User: One aspartate in this target, a HicA family toxin from Acidithiobacillus, is ringed by hydrogen bonds from a loop of the starting nanobody. Here is the pair.

Target: MNKREKLLAKAQMGAELSYSEFQTLLTQQGWRYSGHEGSHAKWVSPAGTRLMIQDSKGKAKRYQVRLFLKSLDKEVL

Starting nanobody: QVQLQESGGGLVQAGGSLRLSCAASGSGTVFIKTGWYRQAPGKEREFVATIGILGTTNYADSVKGRFTISRDNAKNTVYLQMNSLKPEDTAVYYCAVAVRAYPRSPDDYDYWGQGTQVTVSS

Computed backbone of the complex, before any changes:
Amino acid sequence: MNKREKLLAKAQMGAELSYSEFQTLLTQQGWRYSGHEGSHAKWVSPAGTRLMIQDSKGKAKRYQVRLFLKSLDKEVL
Amino acid sequence: QVQLQESGGGLVQAGGSLRLSCAASGSGTVFIKTGWYRQAPGKEREFVATIGILGTTNYADSVKGRFTISRDNAKNTVYLQMNSLKPEDTAVYYCAVAVRAYPRSPDDYDYWGQGTQVTVSS
């Protein structure tokens, strides 16, 4: 299982990701950084879906990772 | 490497039912999306149904309410239950999986099965 597949599996299992790992995962899935609003970074999917993420003491917020996974599931094709 | 094997196709009368299976063998790779596609003679391959990494399902309008995609992770198998079949459902049905990135088109799927024929007679 390569590095890309390992991060996605880690997220799917609900394991805690570092903030850096979550940014890598978003990039691997074609999302782009689109700026900050306060402590929250805005990321946009290729389909235009917006997600706000934040660095929580070096960790990703679990509910934000789950919102990302739900977005992947809802995009057709 | 992942290998996909479809089964369950065949000849059925209109109004009947079939259950297609797509069995995956190979690595224990997480599938981002598994999909069923179909291609009738003289037509382009078209989307039928998908099931995503969290189990969310999506369907083409033409099959909603009649077809159900499901997954058995223990068997590494995805199913397509096809009810109330119509002659226009006649096609070769293919399963496909994406393992690397979210697919944006059929060309983005990493592995395809060989297809199974479904023929619905009137």

How do they fit together?

Reply: That aspartate is the target's D73, held by the binder's CDR2. CDR1 lies against the target helix bearing E5, L8 and A9, while CDR3 reaches the target's Q29, P46 and tail, E75 to L77. All structures are modelled, and all binding effects are predictions from scoring those models, not measurements. Numbering is sequential along each chain, without an antibody scheme. Each candidate carries binder substitutions and is compared with the parent, the best design so far.

User: What do T29L, G55K and P103L do together?

Reply: This candidate is predicted to bind better and becomes the parent. Each changed position actually loosens its hold, on the target's E5, D73 and L77 respectively. The gain may lie elsewhere: binder I32 now meets target L72, K33 meets L77, and Y102 hydrogen-bonds to W31. No single substitution can take the credit.

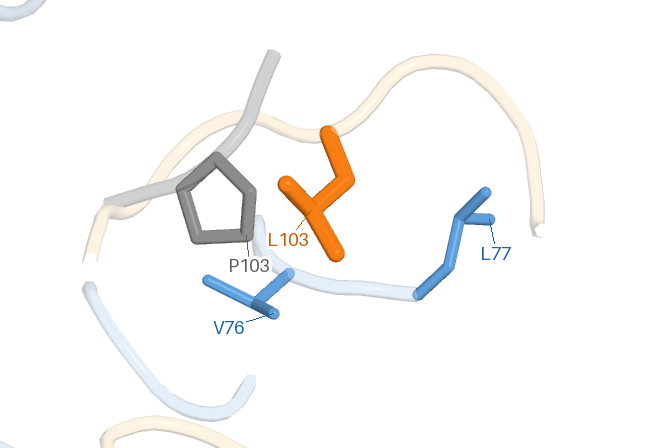
P103L near target V76 and L77, with the old side chain gray, the new one orange and target residues blue. These views use one predicted model apiece and draw its polar contacts as dashes; the discussion ignores those that don't recur across predictions.

User: And L29F, L54Q and S105T?

Reply: They score below the parent. The phenylalanine in CDR1 rests against target E5, the glutamine in CDR2 keeps the leucine's contacts, and position 105 stays peripheral. Binder Y102 loses target L72, a hydrophobic contact that may outweigh the additions.

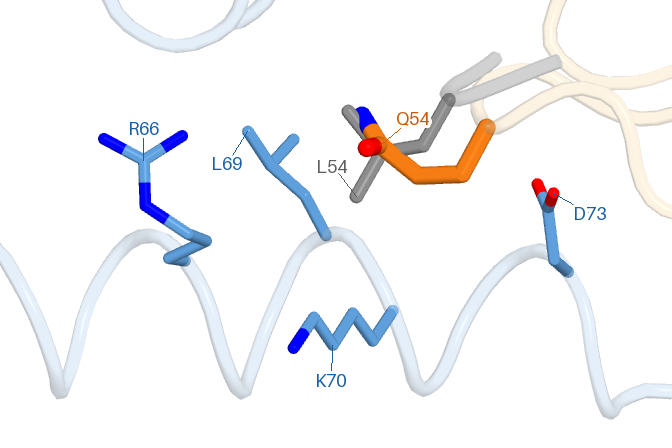
L54Q beside target R66, L69, K70 and D73.

User: What about K55G alone?

Reply: It is predicted to bind more tightly and is carried forward. The lysine only grazes target D73, whereas glycine restores a backbone hydrogen bond to it, and binder K33 gains one to the target's L72 backbone. Glycine's flexibility probably lets CDR2 curl around the carboxylate, which seems more useful than an opposite charge nearby.

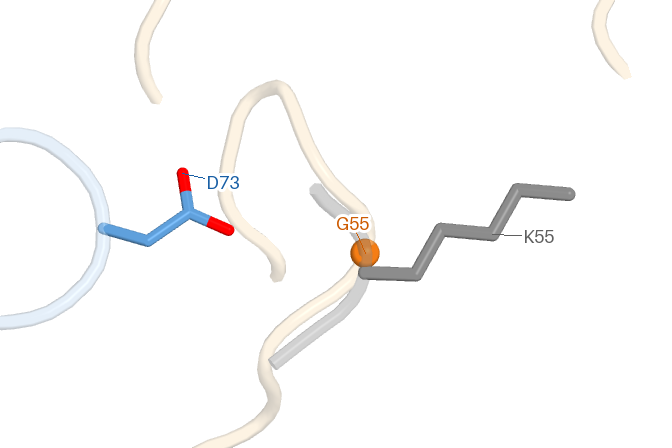
K55G next to target D73.

User: How do L54T, A101S and L103N fare?

Reply: They score about level with the parent, which stays. The new hydroxyls hydrogen-bond to target D73 and Q29. However, the asparagine lets go of target L77, and binder K33 trades backbone bonds at target L72 and D73 for one at V76. Gains and losses may cancel.

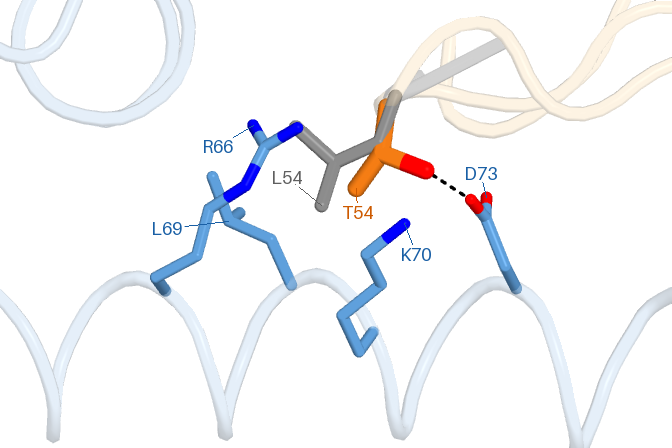
L54T with target R66, L69, K70 and D73.

User: Suppose the substitutions are V30I, Y102R and Y109G.

Reply: That candidate is predicted to bind far worse. Isoleucine keeps valine's contacts with target L8 and A9, and the tyrosine at 109 has little contact to lose. Binder Y102, though, hydrogen-bonds to target W31 and nestles among S45, P46, A47, L72 and E75, while arginine merely brushes P46 and V76. Emptying that pocket is the likeliest cost, although the change is not isolated.

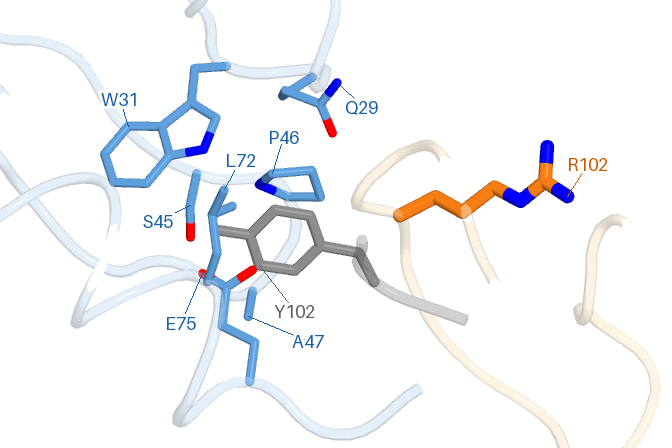
Y102R amid target Q29, W31, S45, P46, A47, L72 and E75.

User: What if Y102R comes with T56K and V99E?

Reply: The result is inferior by the score. Arginine again fails to settle in the pocket, and lysine gives up threonine's hydrogen bonds to target D73. The glutamate forms a salt bridge with target R4 but also sits near the like-charged E5, which may offset the benefit.

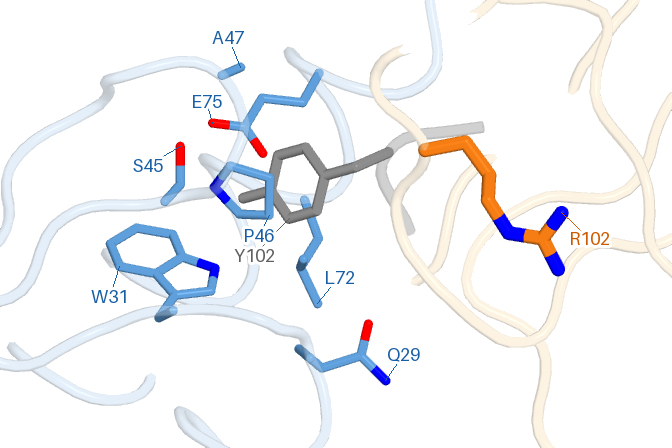
Y102R shown with target Q29, W31, S45, P46, A47, L72 and E75.

User: And R104L by itself?

Reply: It is predicted to bind more weakly. Arginine and leucine at this CDR3 position both just skim target L77, so the contacts do not explain the drop.

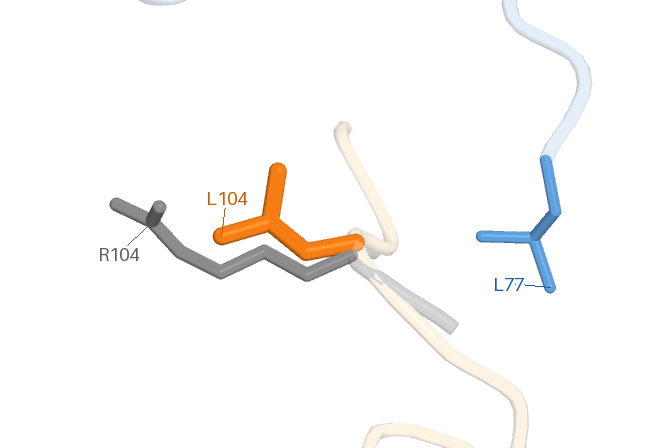
R104L near target L77.

User: What comes of V30Y, T50L and L54D?

Reply: They score far below the parent, and the model finds no reliable binding arrangement. Tyrosine may be too large where valine meets target L8 and A9, and aspartate would bring negative charge near target D73. Binder T50 has no lasting contact to lose. Without a trustworthy structure, any cause is a guess.

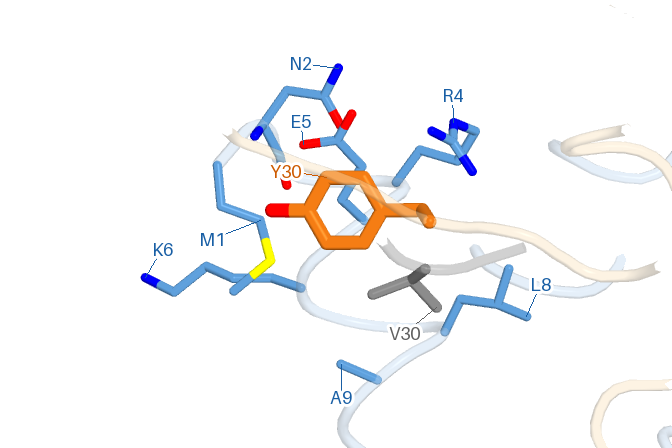
V30Y, with the variant laid onto the parent's pose, among target M1, N2, R4, E5, K6, L8 and A9.

User: How does V30N compare?

Reply: It is predicted to bind worse. Asparagine still touches target L8 and A9, but a polar amide probably suits that greasy helix face less well than valine. Binder K33 also loses its bonds to the target backbone at L72 and D73, gaining one at L77.

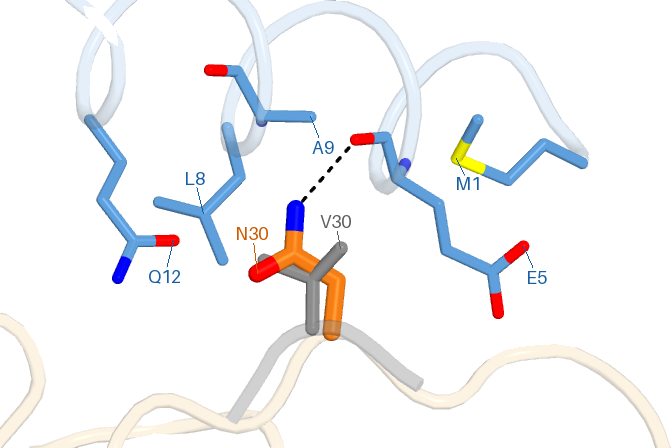
V30N against target M1, E5, L8, A9 and Q12.

User: What does I53R do?

Reply: It is far inferior by the score. Isoleucine spans target L8, Q12 and L69. Arginine stays against Q12 and keeps the backbone bond to D73, but loses both leucines and the backbone bond to Q12. In this parent, it apparently sheds hydrophobic contact with too little in return.

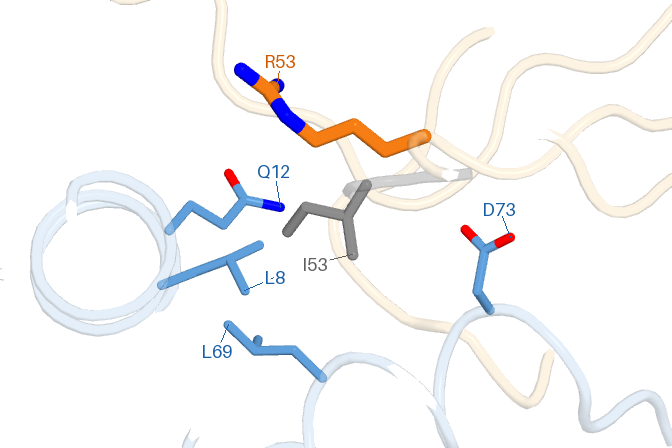
I53R with target L8, Q12, L69 and D73.

User: Take G52P, R100M and L103D.

Reply: Together they are predicted to bind much more weakly. Proline presses against target D73 and methionine against Q28 and Q29, but aspartate abandons the hydrophobic L77. Binder K33 also loses its bonds to the target backbone at L72, D73 and E75, so the added packing may come at the expense of that anchor.

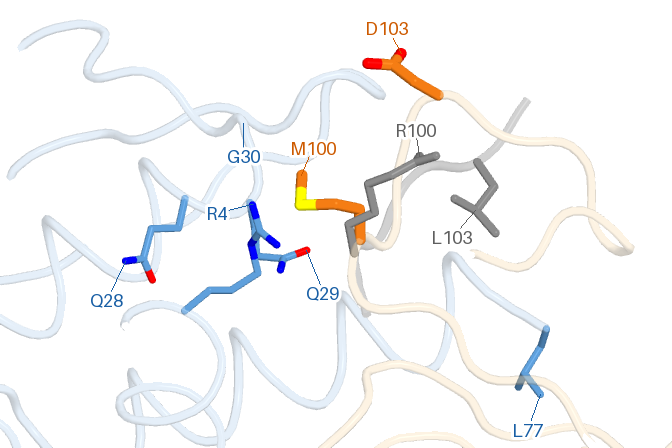
R100M and L103D with target R4, Q28, Q29, G30 and L77.

User: And I32L, T56S and Y102V?

Reply: These score far below the parent. Leucine trades target Q29 for V76, and serine keeps a side-chain bond to D73 but loses threonine's packing and backbone bond. Valine, presumably too short for the tyrosine's pocket, holds nothing steadily. Binder K33 again loses its bonds to the target backbone.

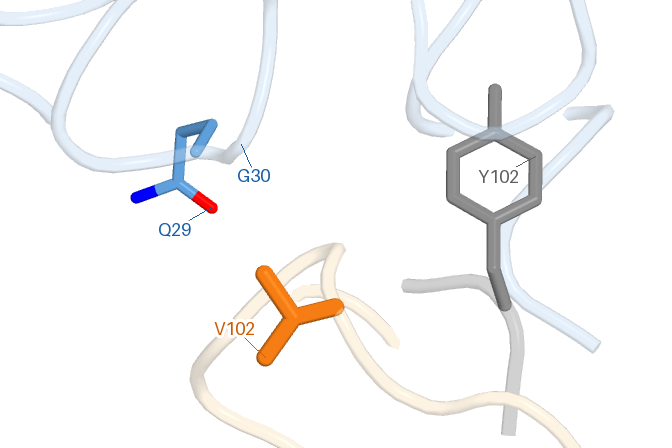
Y102V near target Q29 and G30, with the old binder laid onto the new pose.

User: What about I32L with V30A and V99T?

Reply: Predicted binding is far worse. Locally little is lost: alanine and leucine keep the old contacts, and threonine hydrogen-bonds to target R4 and Q29. Farther off, binder Y102 slips from target W31 and S45, and K33 from the E75 backbone, which may account for the decline.

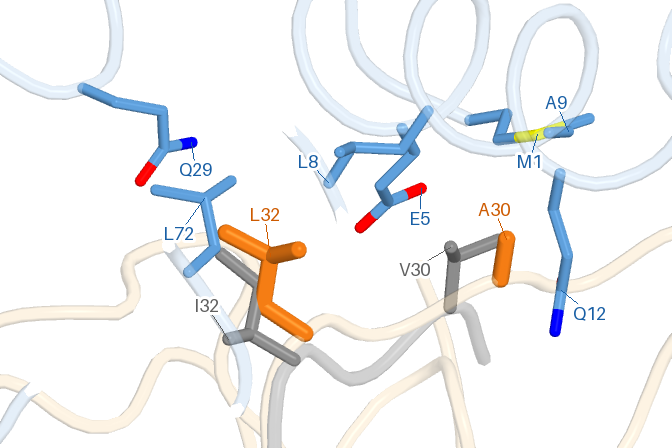
I32L and V30A among target M1, E5, L8, A9, Q12, Q29 and L72.

User: Does V99Y alone change anything?

Reply: It is predicted to bind about as well as the parent and is not kept. Valine touches only target R4, while tyrosine adds a hydrogen bond to E5 and a backbone bond to Q29. Binder K33 loses its bonds to the target's L72 and D73 backbone, perhaps balancing the gain.

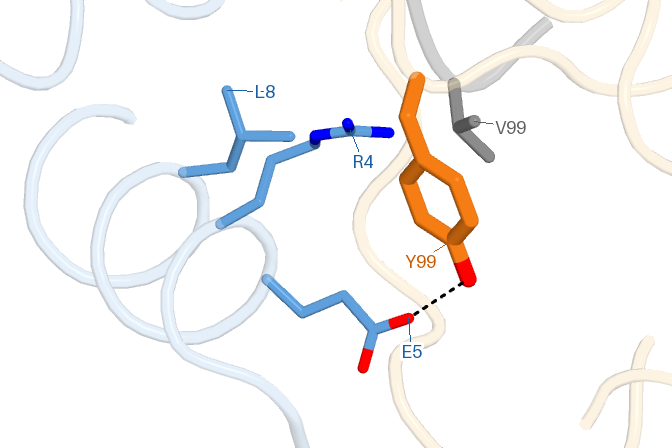
V99Y beside target R4, E5 and L8.

User: How about I53R, V99F and P106N?

Reply: The candidate is far inferior by the score. Phenylalanine covers target E5 and L8, but arginine again leaves L8 and L69, and asparagine drops proline's contact with L77. Binder V30 and L103 also lose target L8 and L77 respectively, suggesting a thinner hydrophobic interface at both ends.

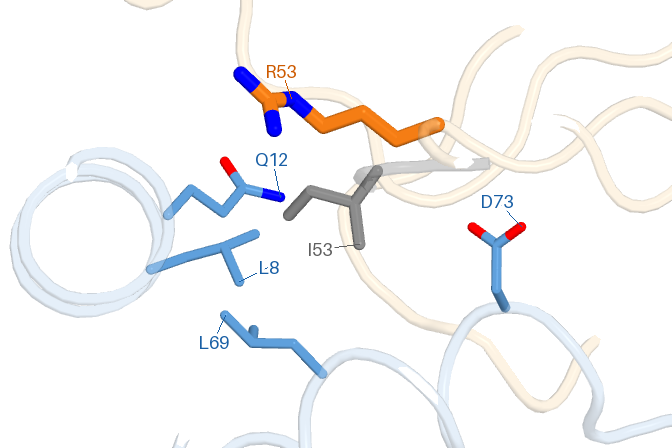
I53R shown beside target L8, Q12, L69 and D73.

User: And I32V, I53R and V99Y?

Reply: This combination is predicted to bind far more tightly and becomes the parent. Valine keeps only target L8 of isoleucine's contacts. Arginine now hydrogen-bonds to target Q12 through its side chain, tyrosine bonds to E5 and lies on L8, and binder V30 adds a backbone bond to Q12.

Since I53R alone scores far lower and V99Y alone is neutral, the substitutions appear to depend on each other. The smaller valine may let the loops reseat while tyrosine covers the leucine that arginine vacates, but I32V is never seen alone.

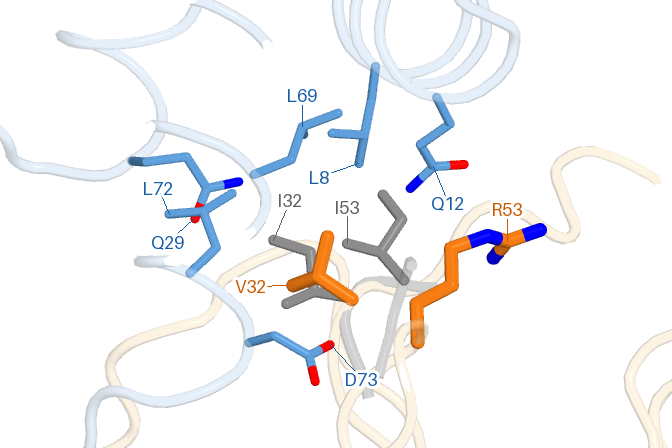
I53R and I32V with target L8, Q12, Q29, L69, L72 and D73.

User: From there, what do F31W, R53L and Y99W give?

Reply: They are predicted to bind much worse. Tryptophan at 31 finds no stable partner. Leucine regains target L8 but cannot make arginine's side-chain bond to Q12, and tryptophan at 99 covers R4, E5 and L8 without tyrosine's bond to E5. Extra hydrophobic bulk seems a poor exchange for those bonds.

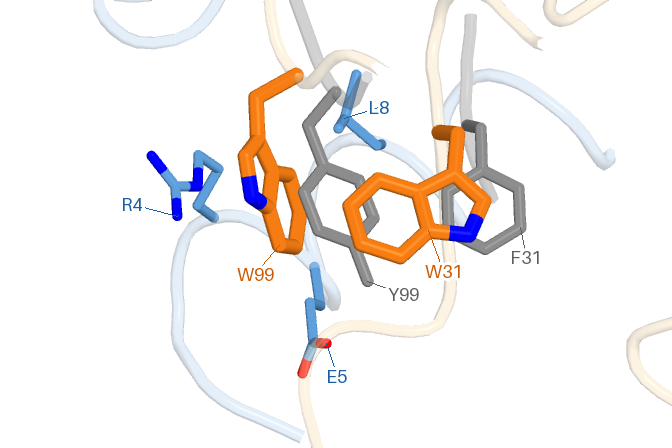
Y99W and F31W near target R4, E5 and L8.

User: What of G52Q, Y99P and Y102S?

Reply: They score far below the parent, with no dependable model of the complex. Both CDR3 tyrosines are removed, one from target E5 and L8 and the other from the W31 pocket, and glutamine might crowd CDR2 near target D73. These are only plausible causes.

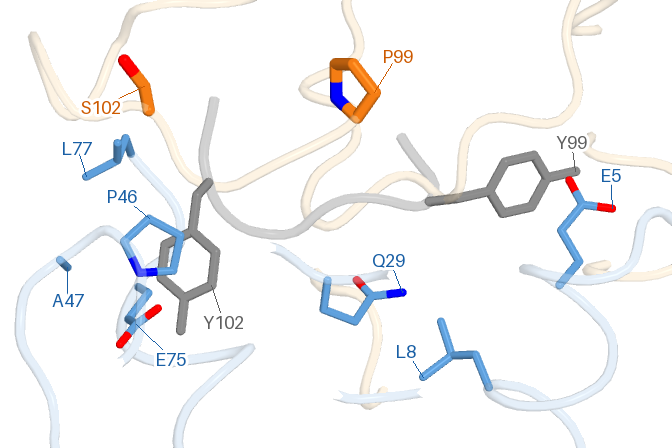
Y102S and Y99P with target E5, L8, Q29, P46, A47, E75 and L77.

User: And G28W, V32I and K33Y?

Reply: This candidate is predicted to bind far more weakly, and its placement is too uncertain to read contacts from. Tyrosine replaces the lysine that bonds to the target's L72 and E75 backbone, while tryptophan adds bulk near target M1 and E5. With those changes present, V32I says little about valine's own role.

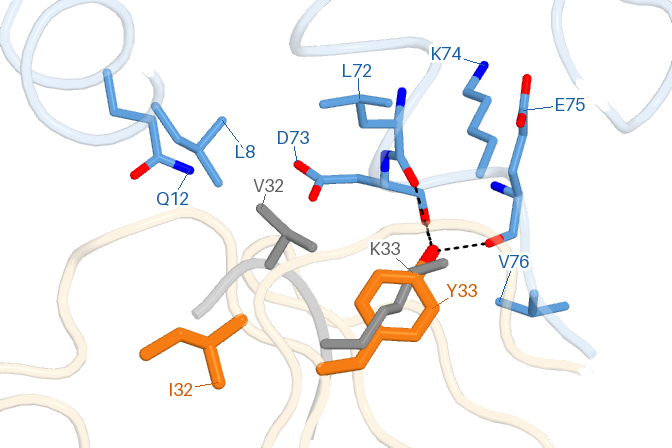
K33Y and V32I among target L8, Q12, L72, D73, K74, E75 and V76.

User: Which design is best overall?

Reply: The one carrying T29L, I32V, I53R, V99Y and P103L. It is predicted to bind far better than the start, and its interface is modelled with confidence.

Final nanobody: QVQLQESGGGLVQAGGSLRLSCAASGSGLVFVKTGWYRQAPGKEREFVATIGRLGTTNYADSVKGRFTISRDNAKNTVYLQMNSLKPEDTAVYYCAVAYRAYLRSPDDYDYWGQGTQVTVSS

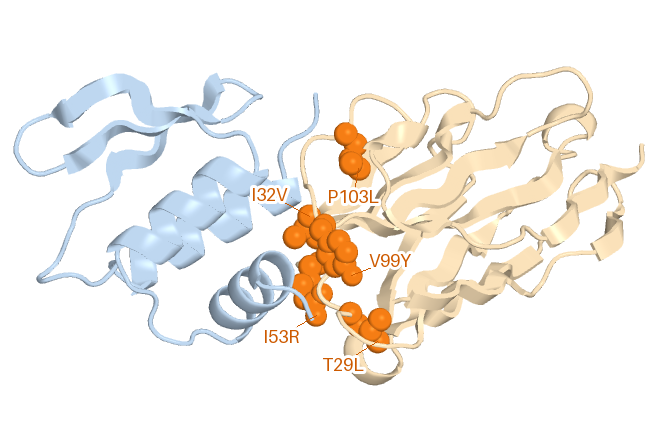
The whole final complex, with the target pale blue, the binder pale orange and side chains that differ from the start as orange spheres.

User: So what does this target want from a binder?

Reply: The predictions favor a CDR2 backbone wrapped around target D73, with glycine at binder position 55 and threonine at 56. They favor lysine at 33 to bond with the target's L72 and E75 backbone, and tyrosine at 102 to fill the pocket of target W31, P46 and L72. Against target L8, they favor compact hydrophobic valines at 30 and 32. Arginine at 53 and tyrosine at 99 bond to target Q12 and E5, but show a predicted benefit only as a set with the binder's V32.

On their own, a polar asparagine at 30, lysine at 55, leucine at 104 and arginine at 53 are all disfavored. Replacing binder K33 or Y102 also looks best avoided, though that evidence comes only from combined substitutions.